# Editing an antibody Fv against a Porphyromonas RNA-binding protein

The target is an RNA-binding protein from Porphyromonas, possibly just one domain of it: MQKRYPEKIGTVLKEWLEKEADFAEGVYQDKALQLFRKKMAPIAGHIKESSCRHNTLYVRMRSSAMAQMLRENKEQIMQSINEDLNYIAIEDIRIFN

The starting Fv, with heavy chain (HC) and light chain (LC) each numbered sequentially: VH: QVQLVQSGAEVKKPGSSVKVSCKASGGSSFLPQVSWVRQAPGQGLEWMGWINPIIGRANYAQKFQGRVIITADESSNTAYMELNSLKSEDTAVYYCAKIKVYISKEKNSIEAASLDIWGQGTMVTVSS VL: DIVLTQTPLSLPVSLGDQASISCRSSQSLVDSDGNNLLHWYLQKPGQSPKLLIYKASDRESGVPDRFSGSGSGTDFTLKISRVEAEDLGVYFCSQAFYSPPFTFGAGTKLELK

Backbone model:
Amino acid sequence: MQKRYPEKIGTVLKEWLEKEADFAEGVYQDKALQLFRKKMAPIAGHIKESSCRHNTLYVRMRSSAMAQMLRENKEQIMQSINEDLNYIAIEDIRIFN
Amino acid sequence: QVQLVQSGAEVKKPGSSVKVSCKASGGSSFLPQVSWVRQAPGQGLEWMGWINPIIGRANYAQKFQGRVIITADESSNTAYMELNSLKSEDTAVYYCAKIKVYISKEKNSIEAASLDIWGQGTMVTVSS
Amino acid sequence: DIVLTQTPLSLPVSLGDQASISCRSSQSLVDSDGNNLLHWYLQKPGQSPKLLIYKASDRESGVPDRFSGSGSGTDFTLKISRVEAEDLGVYFCSQAFYSPPFTFGAGTKLELK
């Protein structure tokens, strides 16, 4: 999936973000995963594994109930992560049980 | 909420350097992207540069290119601004300010950026 | 470089007055989606600037509704419907659309008569 540079910030900020995205995509995805794990620390025991690739968090839950709870909150979680990074690092969360 | 706390006032001689610190606390576990902005006494605000601590890259206003160094230390959640070859006209209050990006949920796109949280400022006086 | 011109430079008021502050940009600040990328800050005496309004008209969290921003393109206005003592200080408009980013107007000092 092609990551779109933010077209609405203005020319200078757009140019810097384009350069950062080209250089630093893996770094932003690693930071997003670290943020996800820190934010989910209270329920870490319910998460079997997590990873991030292609701007998508992949999360395997130990139970269907916990998977559904996470699905119901995924938009809030993504917004929180992206706001902390000032970058759209995560475009989706895929949740499995 | 994020707070930015800056180092204390400094008195410097012309030709010397100053390094101002800006420590972030609260908010996320990462040091945010910050700009440095200065204000000479009785004057307006002048942008000096910006750093993205996630990749450690700074960008500078042309006026300050070659004299300013902006750095970040994520382990201490602290950004730094060093201004070299000080002149009397560098006498000013120096601010760090957090960059906030506004994201449209409907379009999943960035709409705008502002300086939403400012440090308390650091007075730097350059006199002989 | 882009120039932001504020008027007036000094605005004497009595508490309870309505105040109006103008910012004119040398270039249009409207983007392709119609967003006006102009912001307003208040610097109270002895304090750092504080964001009031972003995108010309959107109030930052915690900003009283007596503050309103309007305008489009090159001409922008900040209005205070009834000035309170805590509103005194210097108001700056700012843009982050053109290089160099975070360009500021010279400020408008709101002060008691």

All structures and binding outcomes here are computer predictions, not measurements.

## Step 1: leucine in place of HC Ile103

In CDR-H3, HC Ile103 rests against the target's Asn82 and Ile88. What happens when its branch point moves one carbon outward?

Prediction: The design is more likely to bind, by the model, and becomes the current lead. Leucine keeps those contacts and adds target Tyr87, probably because its shape fits this surface better. Nearby, HC Asn108 gains a hydrogen bond to target Glu91.

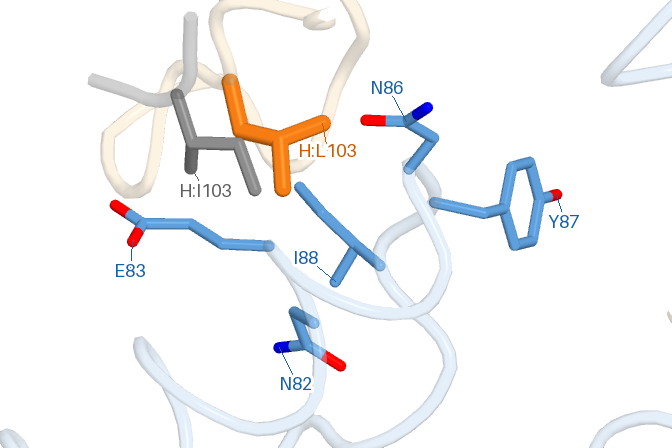
HC Ile103 (gray) and its leucine replacement (orange), with target Asn82, Tyr87 and Ile88 (blue). Throughout, dashed lines are the polar contacts of just the one model drawn; a bond that most other predictions lack is treated as absent in the text.

## Step 2: glutamine in place of HC Ile99

HC Ile99, also in CDR-H3, makes a backbone hydrogen bond with target Asn86. Does the side chain matter?

Prediction: Predicted binding is weaker, so the edit is dropped. The backbone bond survives, while LC Phe102 loses contact with target Leu13. The local contacts leave the decline unexplained, though isoleucine may help support the loop.

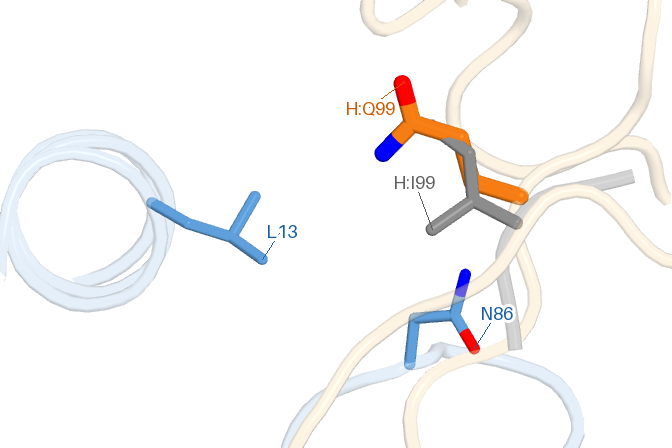
Glutamine in place of HC Ile99, with target Leu13 and Asn86.

## Step 3: tyrosine in place of HC Lys105

In the current lead, CDR-H3 residue Lys105 forms a salt bridge with target Glu75. How does an uncharged aromatic ring compare?

Prediction: Binding is predicted to be stronger, and this design takes over as the current lead. Tyrosine lies against target Gln79 and Ile88, and HC Ser28 gains a hydrogen bond to target Lys39. Covering that surface with a ring plausibly outweighs the salt bridge, whose charges water could also satisfy.

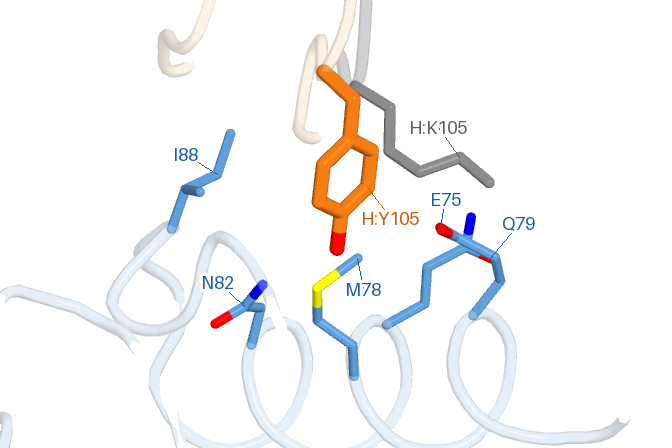
Tyrosine in place of HC Lys105, with target Glu75, Gln79 and Ile88.

## Step 4: serine in place of HC Gln33

From CDR-H1, HC Gln33 both hydrogen-bonds to target Asn86 and packs against it. What does a shorter polar side chain do here?

Prediction: By the model, the variant is less likely to bind, and Gln33 stays. Serine only grazes Asn86, and the bond from HC Ser28 to target Lys39 disappears. A hydroxyl can form hydrogen bonds, but this one seems to lack the reach.

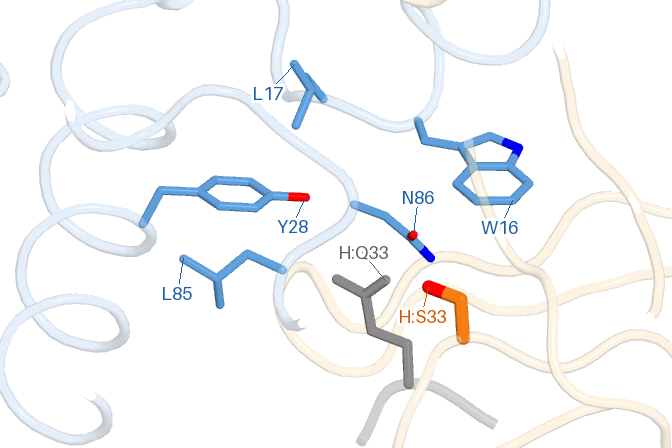
Serine in place of HC Gln33, with target Tyr28, Leu85 and Asn86.

## Step 5: tyrosine in place of HC Ile55

HC Ile55 in CDR-H2 leans on Glu20, in a target helix. How does a larger, flatter side chain fare?

Prediction: The edit weakens predicted binding and is set aside. Tyrosine contacts target Ala24 and Tyr28 instead of Glu20. HC Ile54 trades target Leu85 for Val27, and LC Phe97 loses its backbone bond with target Val12. Accommodating the ring may shift the whole Fv.

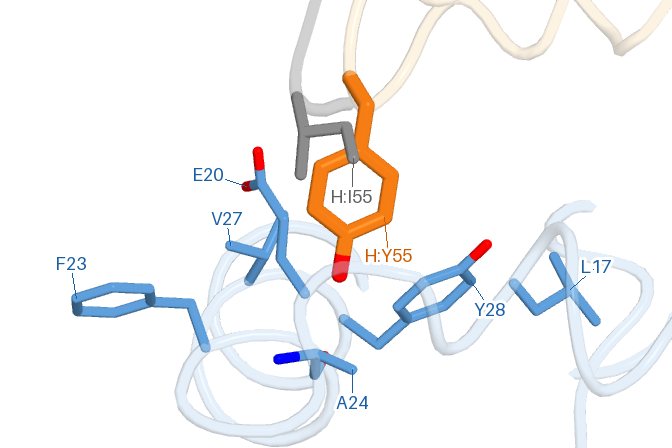
Tyrosine in place of HC Ile55, with target Glu20, Ala24 and Tyr28.

## Step 6: leucine in place of HC Val101

HC Val101 in CDR-H3 sits against target Asn86 and hydrogen-bonds to it through the backbone. What follows from a longer hydrophobic side chain?

Prediction: Predicted binding is far weaker, and valine is retained. Leucine preserves both interactions, but CDR-H1 rearranges, with HC Ser28 losing its hydrogen bonds to target Lys39 and Asp84. The site may be too tight for leucine, passing the strain to other loops.

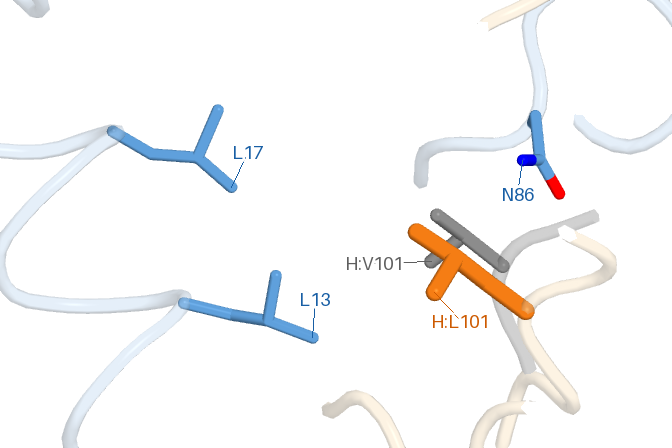
Leucine in place of HC Val101, with target Leu13, Leu17 and Asn86.

## Step 7: methionine in place of HC Gln33

HC Gln33 offers target Asn86 both packing and a hydrogen-bonding amide. How does a nonpolar side chain of similar length compare?

Prediction: This design is less likely to bind, by the model, so the current lead stands. Methionine touches Asn86 and target Leu17 but makes no hydrogen bond, and HC Ser28 again loses its bonds. Taken with serine, this suggests that the position needs polarity as well as length.

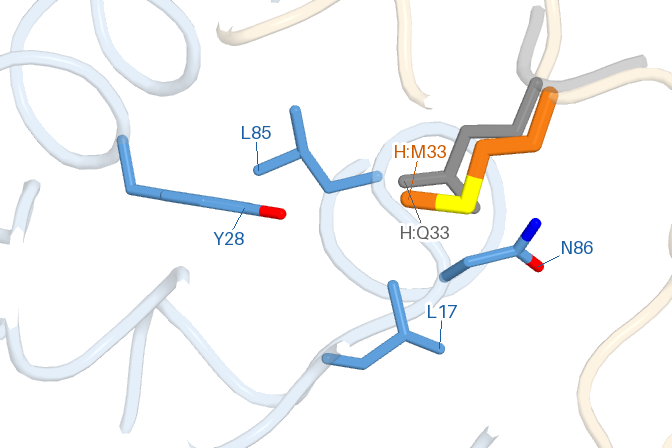
Methionine in place of HC Gln33, with target Leu17 and Asn86.

## Step 8: methionine in place of LC Phe102

LC Phe102 in CDR-L3 meets Leu13 on a target helix. What is the effect of exchanging its ring for a flexible chain?

Prediction: Predicted binding is about the same, and the edit is not carried forward. Methionine scarcely reaches Leu13, while LC Pro101 picks up target Val12 and HC Tyr105 bonds to target Asn82. Either the ring contributes little or those gains offset its loss.

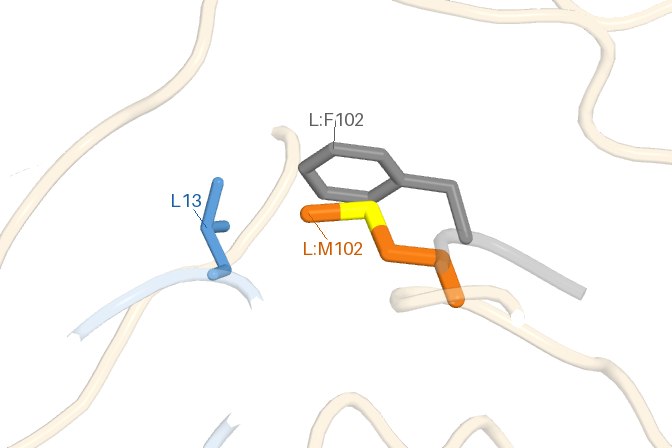
Methionine in place of LC Phe102, with target Leu13.

## Step 9: isoleucine in place of HC Val101

HC Val101, with its backbone bond and packing at target Asn86, branches right beside the backbone. What if that branching is kept and one carbon added?

Prediction: The model rates the design less likely to bind, and the edit is discarded. Isoleucine holds Asn86 and reaches target Leu17, yet the HC Ser28 hydrogen bonds and the backbone bond from LC Phe97 to target Val12 are lost. The decline is milder than with leucine, suggesting that valine-like branching helps but extra bulk still costs.

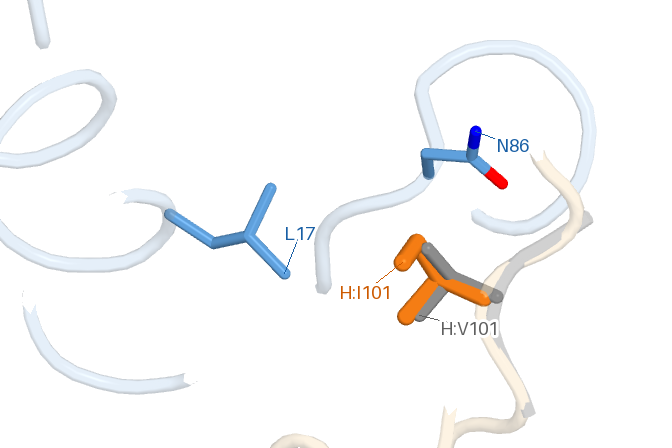
Isoleucine in place of HC Val101, with target Leu17 and Asn86.

## Step 10: glutamate in place of HC Leu103

HC Leu103 nestles among target Asn82, Tyr87 and Ile88. How does this patch respond to a negative charge?

Prediction: The design is much less likely to bind, by the model, and leucine stays. Glutamate hydrogen-bonds to the backbone of Tyr87 and still touches Ile88, but no longer packs against Asn82 or Tyr87. That bond probably cannot repay the lost packing and the cost of drawing a carboxylate out of water.

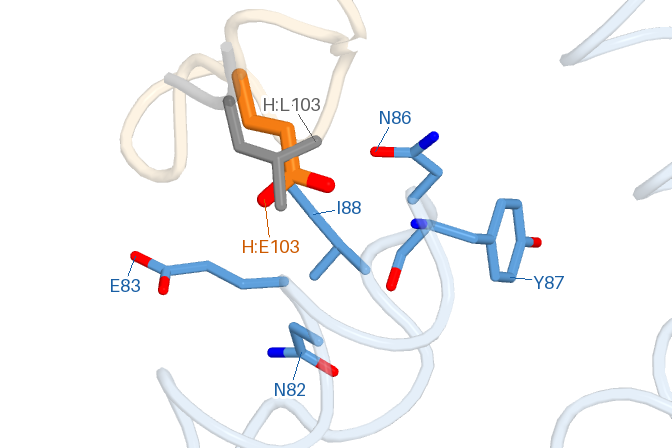
Glutamate in place of HC Leu103, with target Asn82, Tyr87 and Ile88.

## Step 11: alanine in place of HC Gln33

The side chain of HC Gln33 extends to target Asn86 and bonds with it. What happens when it is trimmed to a methyl group?

Prediction: Weaker predicted binding leaves the current lead in place. Alanine hardly contacts Asn86, and HC Ser28 loses its bond to target Lys39. Serine, methionine and alanine all give up the hydrogen bond to Asn86, making it the likeliest reason glutamine is preferred.

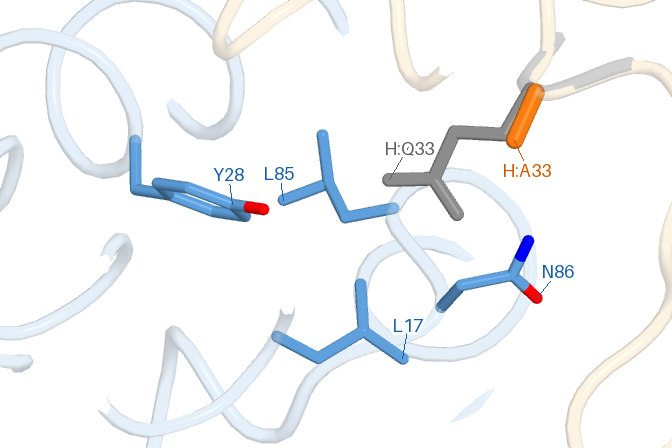
Alanine in place of HC Gln33, with target Leu17, Leu85 and Asn86.

## Step 12: isoleucine in place of HC Leu103

HC Leu103 contacts target Asn82, Tyr87 and Ile88. How does the starting residue compare now that HC Tyr105 is nearby?

Prediction: With isoleucine back, predicted binding is weaker, so the reversal is not kept. The Tyr87 contact vanishes, Tyr105 comes away from Ile88, and HC Ser28 loses its bonds to target Lys39 and Asp84. Leucine is preferred with either residue at 105, which points to shape, since the two isomers are similarly hydrophobic.

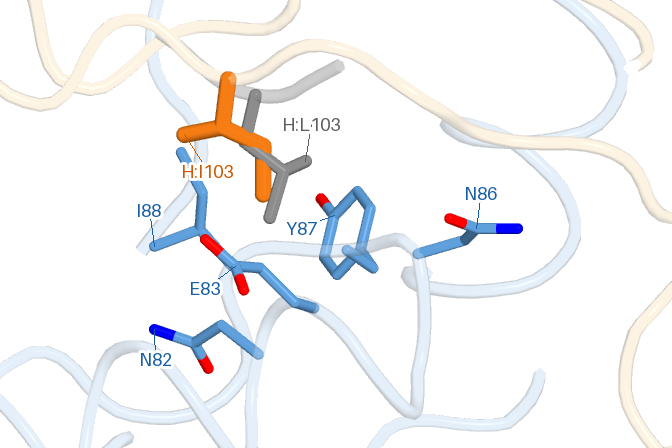
Isoleucine in place of HC Leu103, with target Asn82, Tyr87 and Ile88.

## Step 13: phenylalanine in place of LC Ser99

In CDR-L3, the small LC Ser99 lies against target Val12. What does a large hydrophobic partner for that valine do?

Prediction: The change makes binding less likely, by the model, and serine remains. Phenylalanine also contacts Val12, but the backbone-to-backbone hydrogen bond between LC Phe97 and Val12 breaks. The ring may keep the two backbones from approaching closely.

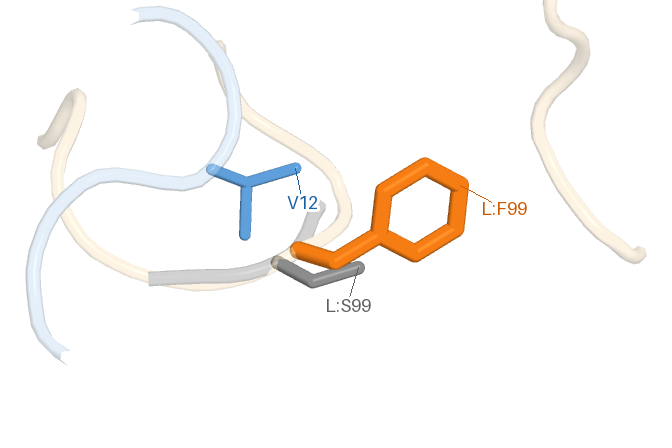
Phenylalanine in place of LC Ser99, with target Val12.

## Step 14: glycine in place of HC Ser109

HC Ser109 in CDR-H3 only brushes target Glu18 and Ile88. What comes of removing its side chain?

Prediction: Predicted binding is essentially unchanged, and the current lead keeps serine. Glycine is just as peripheral. LC Asp33 gains a salt bridge with target Lys14 and HC Tyr105 a hydrogen bond to target Asn82, without evident net benefit. The serine side chain appears to matter little.

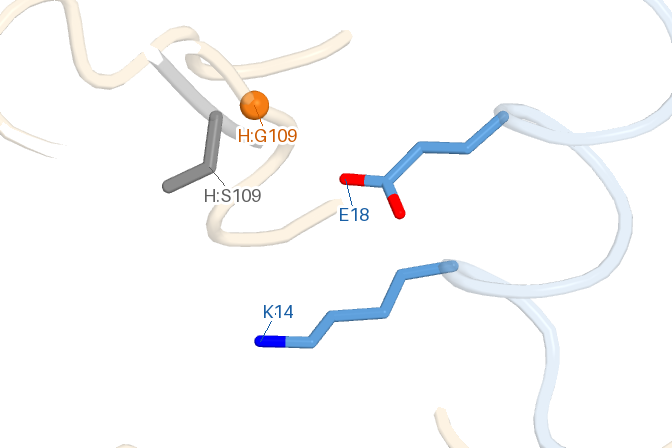
Glycine in place of HC Ser109, with target Lys14 and Glu18.

## Step 15: glutamine in place of HC Val101

HC Val101 presents a nonpolar side chain to target Asn86 alongside its backbone bond. How does an amide fare next to that asparagine?

Prediction: Predicted binding becomes much weaker, and the edit is rejected. Glutamine keeps the Asn86 interactions and touches target Leu17, but adds no hydrogen bond. As with leucine and isoleucine, HC Ser28 loses its bonds to target Lys39 and Asp84. All three replacements are larger than valine, so crowding is a plausible shared cause.

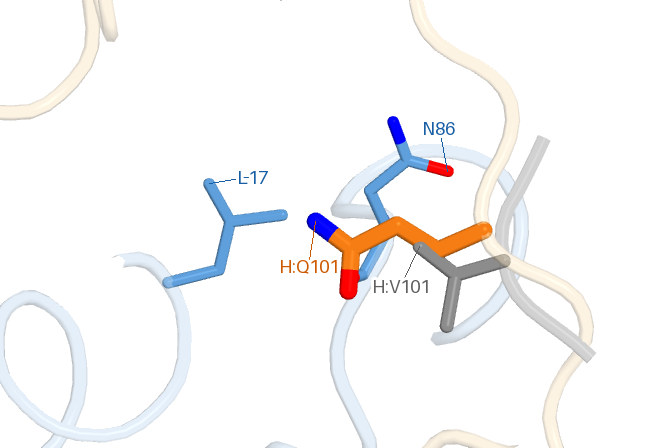
Glutamine in place of HC Val101, with target Leu17 and Asn86.

## The resulting design

The best design overall comes from step 3 and carries leucine in place of HC Ile103 and tyrosine in place of HC Lys105. Its predicted binding is far stronger than that of the starting Fv, although the modelled interface is only moderately certain.

Its sequence is: VH: QVQLVQSGAEVKKPGSSVKVSCKASGGSSFLPQVSWVRQAPGQGLEWMGWINPIIGRANYAQKFQGRVIITADESSNTAYMELNSLKSEDTAVYYCAKIKVYLSYEKNSIEAASLDIWGQGTMVTVSS VL: DIVLTQTPLSLPVSLGDQASISCRSSQSLVDSDGNNLLHWYLQKPGQSPKLLIYKASDRESGVPDRFSGSGSGTDFTLKISRVEAEDLGVYFCSQAFYSPPFTFGAGTKLELK

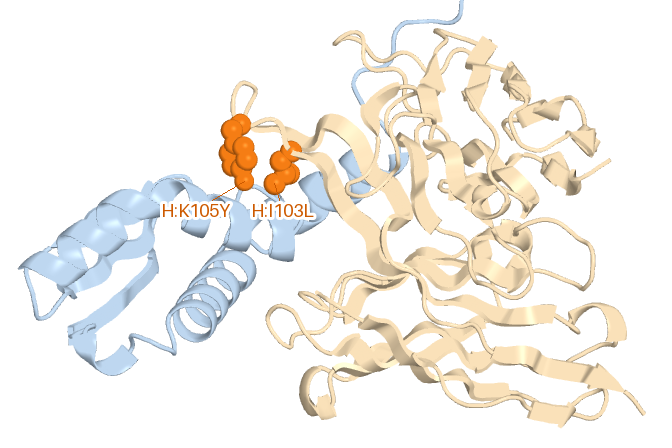
The final complex, with the target pale blue, the binder pale orange and the side chains that differ from the start as orange spheres.

## What this target wants from a binder

The predictions favor a close fit around target Asn86. That means glutamine at HC 33 for its hydrogen bond, and isoleucine at HC 99 and compact valine at HC 101, both bonding through the backbone. Beside this site, they favor leucine at HC 103 against target Asn82, Tyr87 and Ile88, and tyrosine at HC 105 over target Gln79 and Ile88.

Elsewhere, they favor isoleucine over tyrosine at HC 55 and a small serine at LC 99, which leaves the backbone bond from LC Phe97 to target Val12 intact. HC Trp50 against target Leu13, Trp16 and Leu17, and HC Asn52 bonded to target Glu20 and Tyr28, also form part of the modelled interface but are untested. LC 102 and HC 109 each tolerate the one edit tried.

The predictions disfavor extra bulk at HC 55, HC 101 and LC 99, a negative charge at HC 103, and short or nonpolar side chains at HC 33. Several unfavorable edits gain a local contact while distant hydrogen bonds break, often those of HC Ser28, so an edit is best judged across the whole interface.